Side-chain recognition between a minibinder and a histidine phosphatase family protein

A proline, the second of an adjacent pair, presents its nonpolar ring from a surface loop of the target, a histidine phosphatase family protein from an Acidimicrobiales bacterium. Beside it runs a helix bearing small side chains, with an aspartate at one end and an arginine at the other. An 86-residue minibinder is modelled against this site.

Target sequence: MPTPAEPPPSIHLIRHAQAGSRARWDGDDELRPLSERGARQAELIATALAPAGIDEVWTSRYVRCRQTVEPLGAALDVQVHDHATLAEGGWGTDALDALLAAVAEGRTVAACSHGDVLPSLVAAAVRRGATLVGPPAPKKGGRYTCTVVDGQIGRIIGYPPPDRDD

Starting binder: QSEAEELLKMKDEADDPKEMFKVIERLMYVAIEYGLDDEFYELNKIYYGYDPDDPDELDGEQIEEFEKKFYDLIDKVVDRLRELEQ

Here is the predicted structure of the unmutated complex.
């Protein structure tokens, strides 16, 4: 009896790409944009994820997150939607539950968030039984793919930022 | 030998913020594996708060704060691992 293949990923988690210097930004931090390098990373992320069967693109309301996934939204011809659970300072378990609910409705979702939210989301998934292959915290422009099995994340695989040399 | 002993070795060998961020990543793995939620929250806060992608942006005061938190958190994680062995 052949064993079933593992399902394709249904959740893609993206930490926003490189942003401009926080120390040199004197405006509202929510408006701090991607750097020129970050904009290039966003294009590379779109290229990498365009074939992934993504139905929905979610983002934190922060400009740097939206800018990270706007090229992906354009490549997929879908709207990029703000999702409150992805905002900086939010609870990763809330984001995890929202993503799992969307997958339960048959969706494949890419979600862009921050370096505080994503590690807590990953930690919550591992506590619920997921396997993590990769770092527990993503670098800017890094991402994870996640399979969903029986309503929970099964396997999480981390990927470095798309323009990293190592 | 033990996870606790390996962490203490890494604590002694880490000499600069770049190395300390790598140790914090290892500590985050340990906290996830052993269900150390409070310690994971503190590690995540330090890791995110001092920005591992731009360590050269830290000034001397920030580096001192980071190092104090780093050493304190390793000791907390080691203590929690030893409690789990009881």

Every structure and every effect on binding described here comes from computation, not experiment. Each variant carries swaps in the binder and is compared with the current lead, initially the starting design.

The first variant, Y41E, replaces a tyrosine in binder helix 3 that has no steady contact with the target. The computed result is tighter binding. E41 hydrogen-bonds to target S120, while binder F40 gains contact with target P136 and binder Y48 moves away from target E88. A carboxylate is a good acceptor for a serine hydroxyl, which may explain the gain. This variant becomes the current lead.

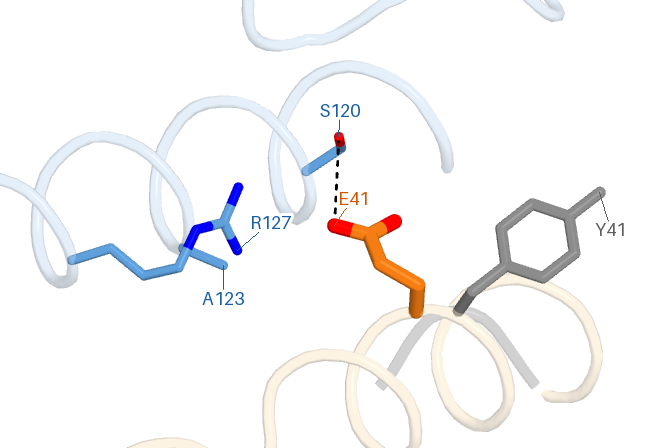
Y41E beside target S120, A123 and R127, with the old side chain gray, the new one orange and target residues blue. In every panel, a dashed line is a polar contact in that particular model; the text goes by what most predictions agree on, which may be fewer bonds.

F40Y adds a hydroxyl to the neighboring phenylalanine, which rests against target P119, A123 and P136. In the prediction, this hurts binding severely. No reliable pose emerges, but the nonpolar patch plausibly offers the hydroxyl neither room nor a partner.

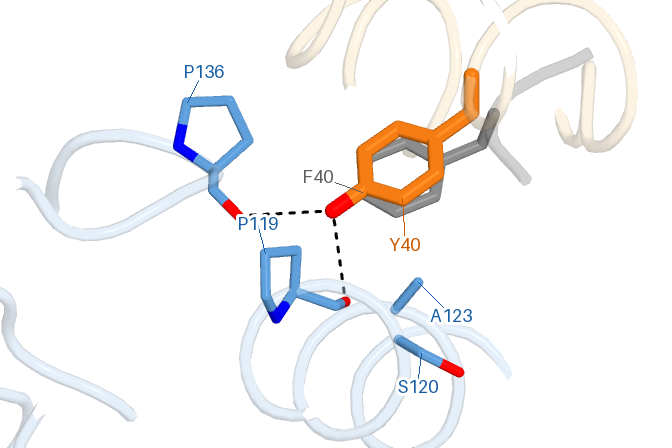
F40Y with target P119, S120, A123 and P136.

M28Y replaces a helix 2 methionine lying on target P136 and A137. Predicted binding deteriorates. The tyrosine touches the same residues, but binder Y29 loses contact with target G134 and P135. A rigid ring may fit this loop less easily than a flexible chain.

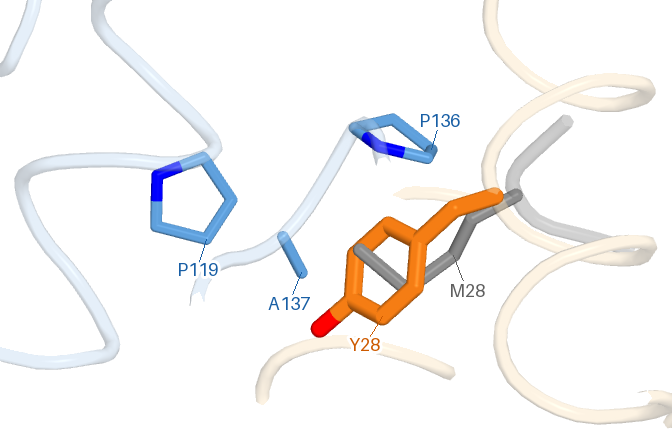
M28Y with target P119, P136 and A137.

F40M+Y48R changes both the phenylalanine and a helix 3 tyrosine that contacts target R15, G115, P119, A137 and the P138 backbone. The pair likely disfavors complex formation. R48 forms a salt bridge with target E88, but M40 only grazes the prolines and the binder shifts. The new charge pair seems not to repay the lost aromatic packing, although the swaps cannot be judged separately.

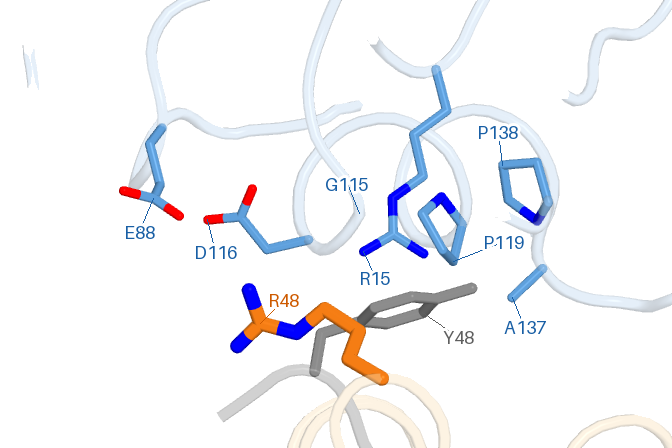
Y48R with target R15, E88, G115 and P119.

E41K+E57D reverses the charge of the residue bonded to target S120 and shortens a loop glutamate with no steady contact. Binding is computed to be much weaker. K41 lies against target W91, the serine bond is gone, and the pose moves. A positive charge near target R127 is a possible cause, though E57D may contribute.

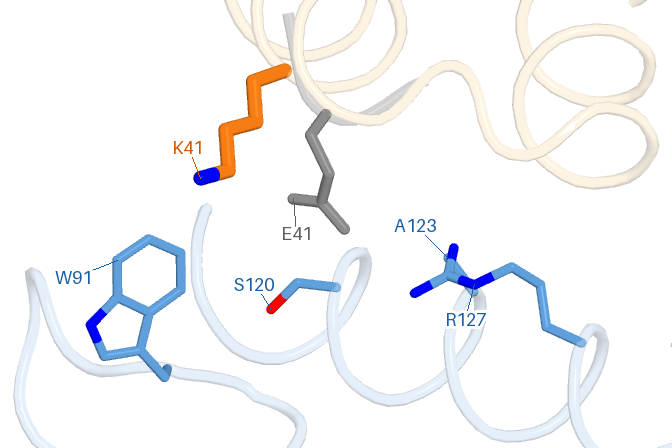
E41K with target W91, S120 and R127.

N44E replaces a helix 3 asparagine that hydrogen-bonds to the backbone of target D116 and touches P119. Modelled binding suffers greatly, and the binder finds no dependable placement. The asparagine amide can donate a hydrogen bond, whereas glutamate cannot, and it also brings negative charge toward the target aspartate.

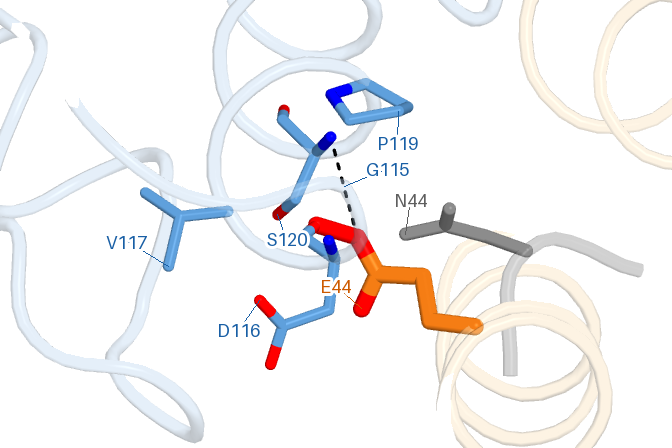
N44E with target G115, D116, P119 and S120.

D16N+Y47N alters a loop aspartate with no steady contact and a helix 3 tyrosine resting on target A137. Predicted binding improves. N16 makes no contact and N47 only brushes A137, but binder Y48 regains its hydrogen bond to target E88, and binder I32 returns to target A123. The benefit may be indirect, and neither swap can claim it alone. Both pass into the current lead.

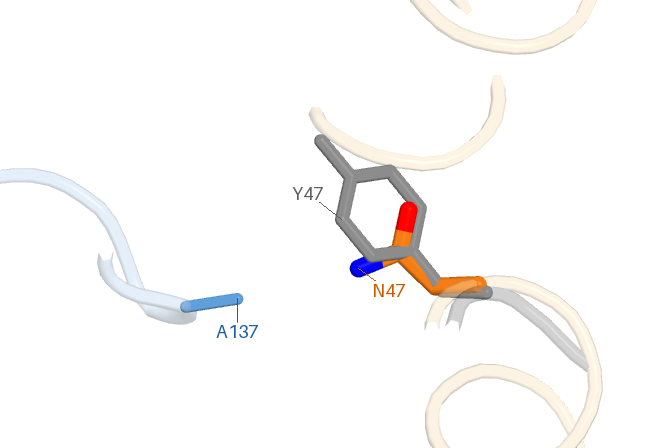
Y47N beside target A137.

D37E+E41S lengthens the helix 3 aspartate that forms a salt bridge with target R127 and shortens the partner of target S120. This combination is expected to disfavor the complex strongly. No trustworthy pose is found. Both polar links may depend on reach, but their roles are not separable here.

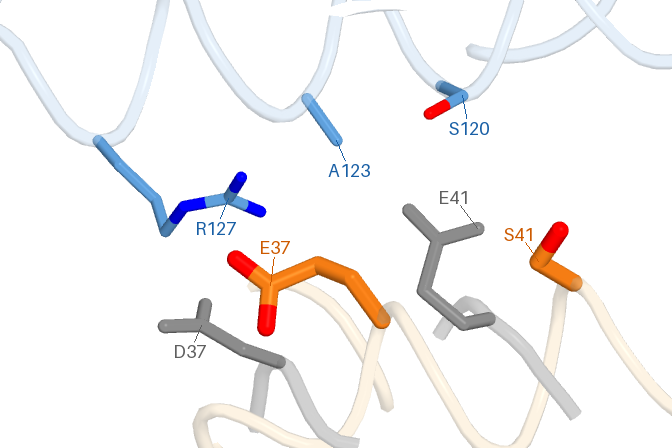
D37E+E41S overlaid on the current lead's pose, with target S120, A123 and R127.

I32M+E41D replaces a helix 2 isoleucine touching target A123 and V126, and again shortens the partner of S120. Computed binding is essentially unaltered. M32 extends the contact to target L132 and P136, while D41 loses the serine bond. A gain and a loss may cancel, and the current lead stays.

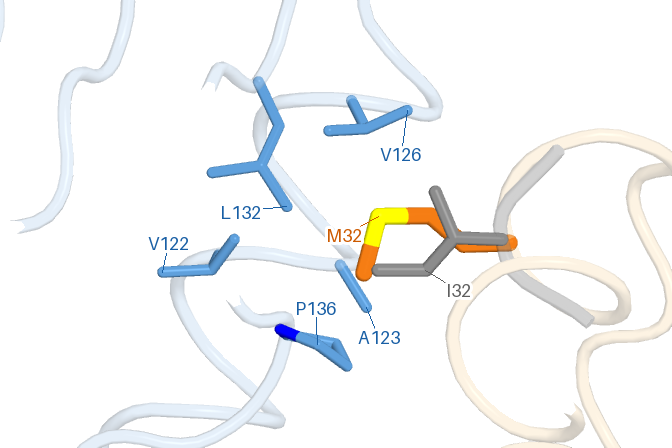
I32M with target A123, V126, L132 and P136.

Y29H+E57Q changes a helix 2 tyrosine on target P136 and a loop glutamate that skims target S21. In the prediction, the pair neither helps nor hurts appreciably. H29 lies against target P135 and P136, and Q57 has no steady partner. A smaller ring apparently serves on the prolines too. Neither swap is kept.

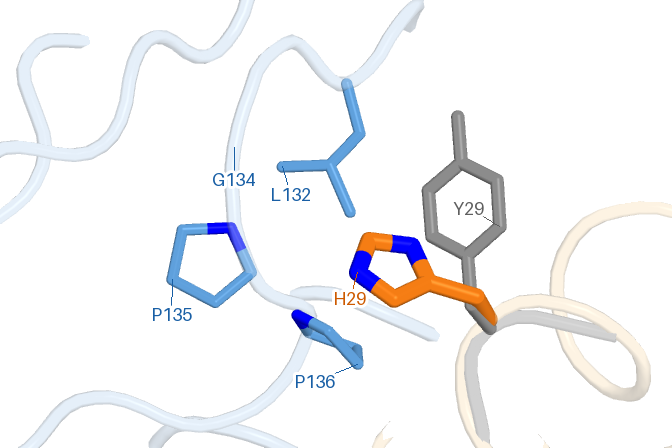
Y29H with target G134, P135 and P136.

I32V+F40M alters the isoleucine on target A123 and V126 and the phenylalanine on P119, A123 and P136. Predicted binding deteriorates sharply. V32 keeps the same partners, but M40 does not reach P136. Reducing bulk at both positions probably leaves the nonpolar patch poorly filled.

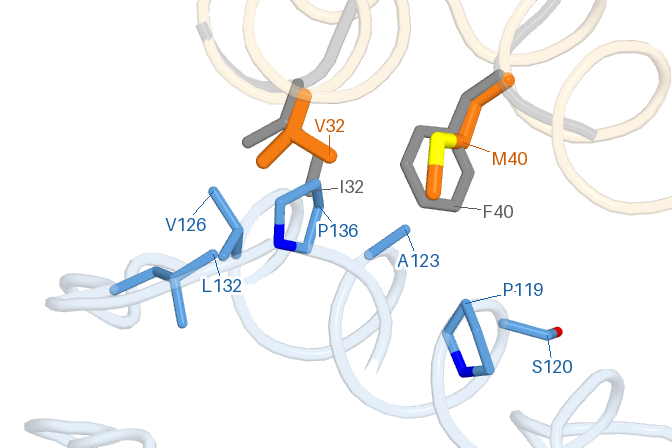
I32V+F40M with target P119, A123, V126 and P136.

V30I+N44H enlarges a helix 2 valine with no steady contact and replaces the asparagine bonded to the target D116 backbone. These swaps likely disfavor complex formation by a wide margin. I30 still touches nothing on the target. H44 contacts D116 and P119 and bonds to S120, but loses the backbone bond, suggesting that a ring is a poor substitute for the small amide.

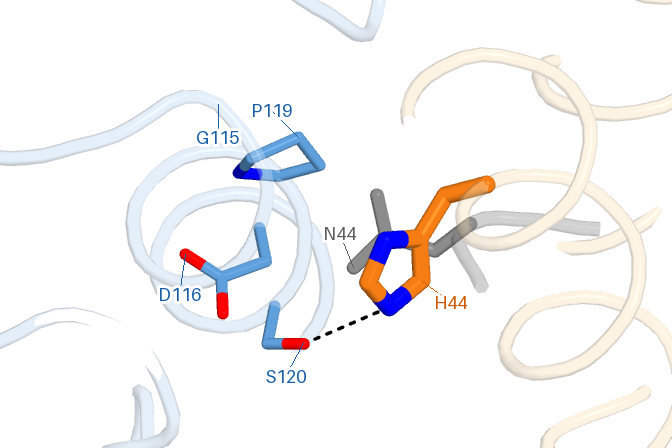
N44H with target D116, P119 and S120.

I32K+N44D puts charges in place of the isoleucine on target A123 and V126 and the asparagine at D116. The calculation gives far weaker binding, with no credible pose. Either swap could be responsible: lysine brings charge to a nonpolar surface, and aspartate keeps the shape of asparagine without its donor group.

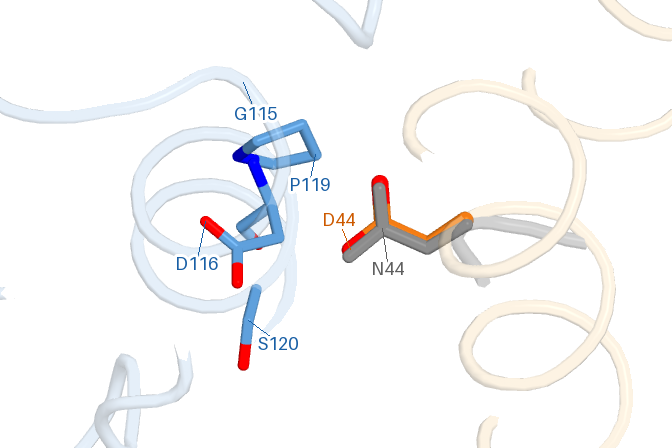
N44D overlaid on the current lead's pose, with target G115, D116, P119 and S120.

Y29R+N44R replaces the tyrosine on target P136 and the same asparagine. Modelled binding is badly hurt. R29 bonds to the target G134 backbone and R44 to the D116 backbone, yet the binder shifts and its E41 loses target S120. Donating a hydrogen bond thus seems insufficient at position 44, where compact size probably matters too.

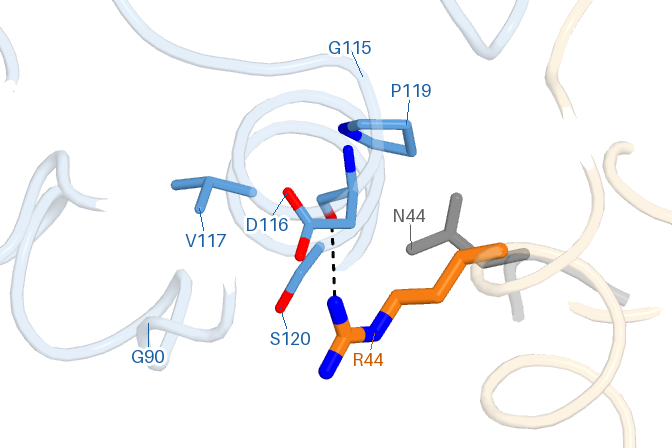
N44R with target G115, D116, P119 and S120.

I32M+D51E pairs the methionine swap, at the position touching target A123 and V126, with lengthening of a loop aspartate that just reaches target K140. Predicted binding improves. M32 again adds target L132 and P136, E51 forms a salt bridge with target R15, and binder D56 bonds to target S21. Longer reach plausibly helps at both positions, though neither swap is tested alone. This variant becomes the current lead.

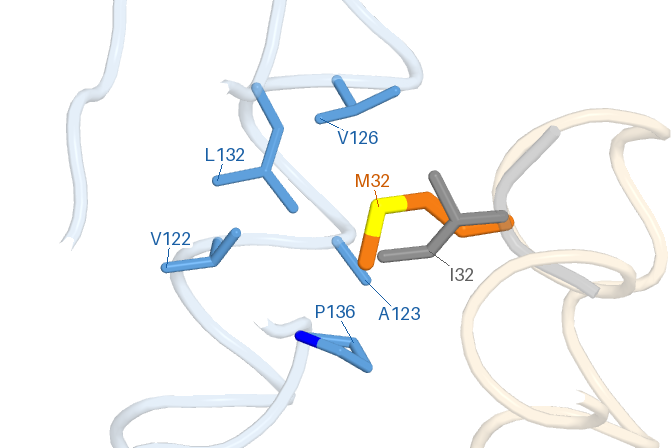
I32M with target V122, A123, V126, L132 and P136.

N44E+Y48F changes the asparagine at target D116 and removes the hydroxyl through which the tyrosine bonds to target E88. The pair likely disfavors complex formation. E44 still touches D116 and P119, and F48 still lies on E88, G115 and D116, but neither makes a hydrogen bond. Packing alone appears insufficient, although the earlier N44E result means the hydroxyl's own worth remains uncertain.

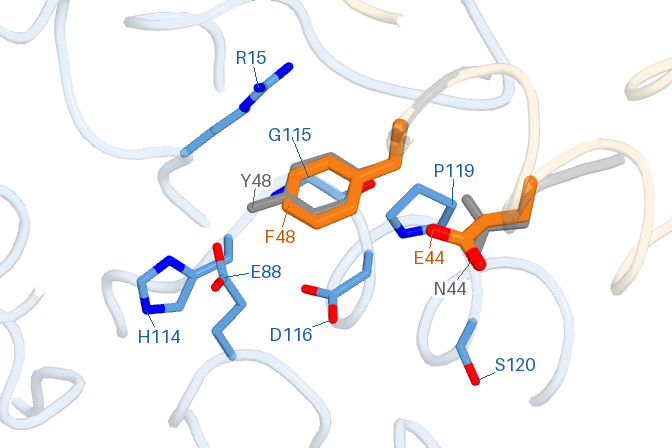
N44E+Y48F with target E88, G115, D116 and P119.

M28I+D37A replaces the methionine on target P136 and the aspartate paired with target R127. Computed binding is weaker. I28 keeps the proline contact, whereas A37 scarcely meets the arginine. The missing salt bridge is the simplest explanation, though the branched isoleucine may share responsibility.

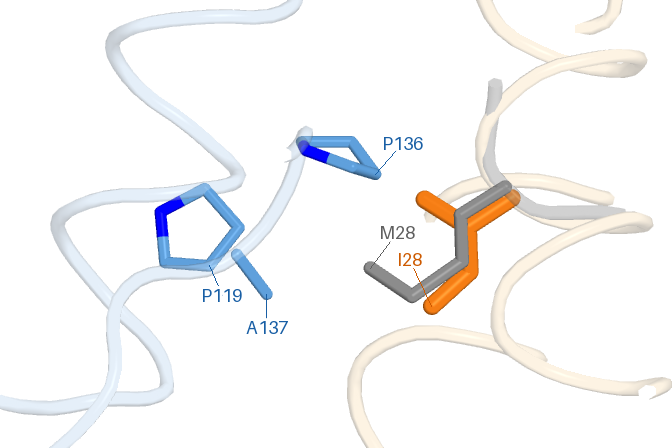
M28I with target P119, P136 and A137.

K45Y+D53E changes a helix 3 lysine with no steady contact and a loop aspartate that forms salt bridges with target R22 and K140. Binding is predicted to be neither helped nor hurt. Y45 gains no partner, while E53 exchanges the salt bridges for contact with target S21 and R22, including a bond to the R22 backbone. This loop seems to accept alternative arrangements, and the current lead is retained.

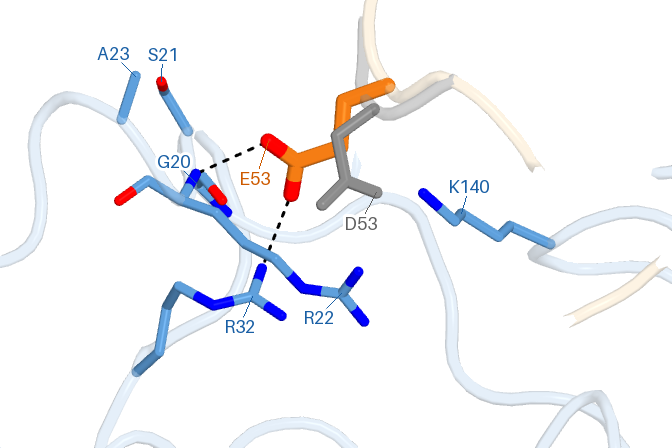
D53E with target S21, R22 and K140.

The best design overall carries D16N+I32M+Y41E+Y47N+D51E. It is predicted to bind far better than the starting design, with a confidently modelled interface.

Final binder: QSEAEELLKMKDEADNPKEMFKVIERLMYVAMEYGLDDEFEELNKINYGYEPDDPDELDGEQIEEFEKKFYDLIDKVVDRLRELEQ

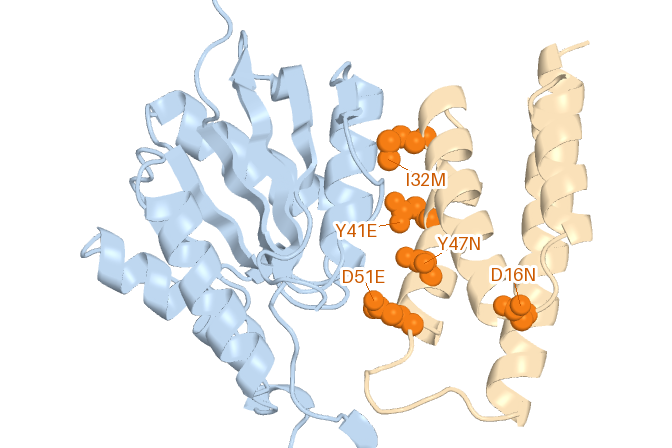
The whole final complex, with the target pale blue, the binder pale orange and side chains that differ from the start as orange spheres.

For this target, the predictions favor a well-filled nonpolar center. Binder F40 covers target P119 and A123, and M32 reaches across target A123, V126, L132 and P136. Binder M28 and Y29 lie on the proline loop, where histidine also appears acceptable at position 29. Position 47 does not need its aromatic ring.

Around that center, the predictions favor polar groups of suitable length: binder D37 for target R127, E41 for target S120, a compact neutral N44 for the target D116 backbone, and Y48 for target E88. Acidic binder loop residues at 51 and 53 complement target R15, R22 and K140, with some freedom at 53.

The clearest swaps to avoid, each unfavorable alone in the predictions, are tyrosine at 40 or 28 and glutamate at 44. Evidence from paired swaps also argues against other replacements of N44, methionine at 40, lysine at 32 or 41, and changes to D37 or Y48. A new salt bridge or hydrogen bond is no assurance of better predicted binding when it comes with disturbed packing or a shifted pose.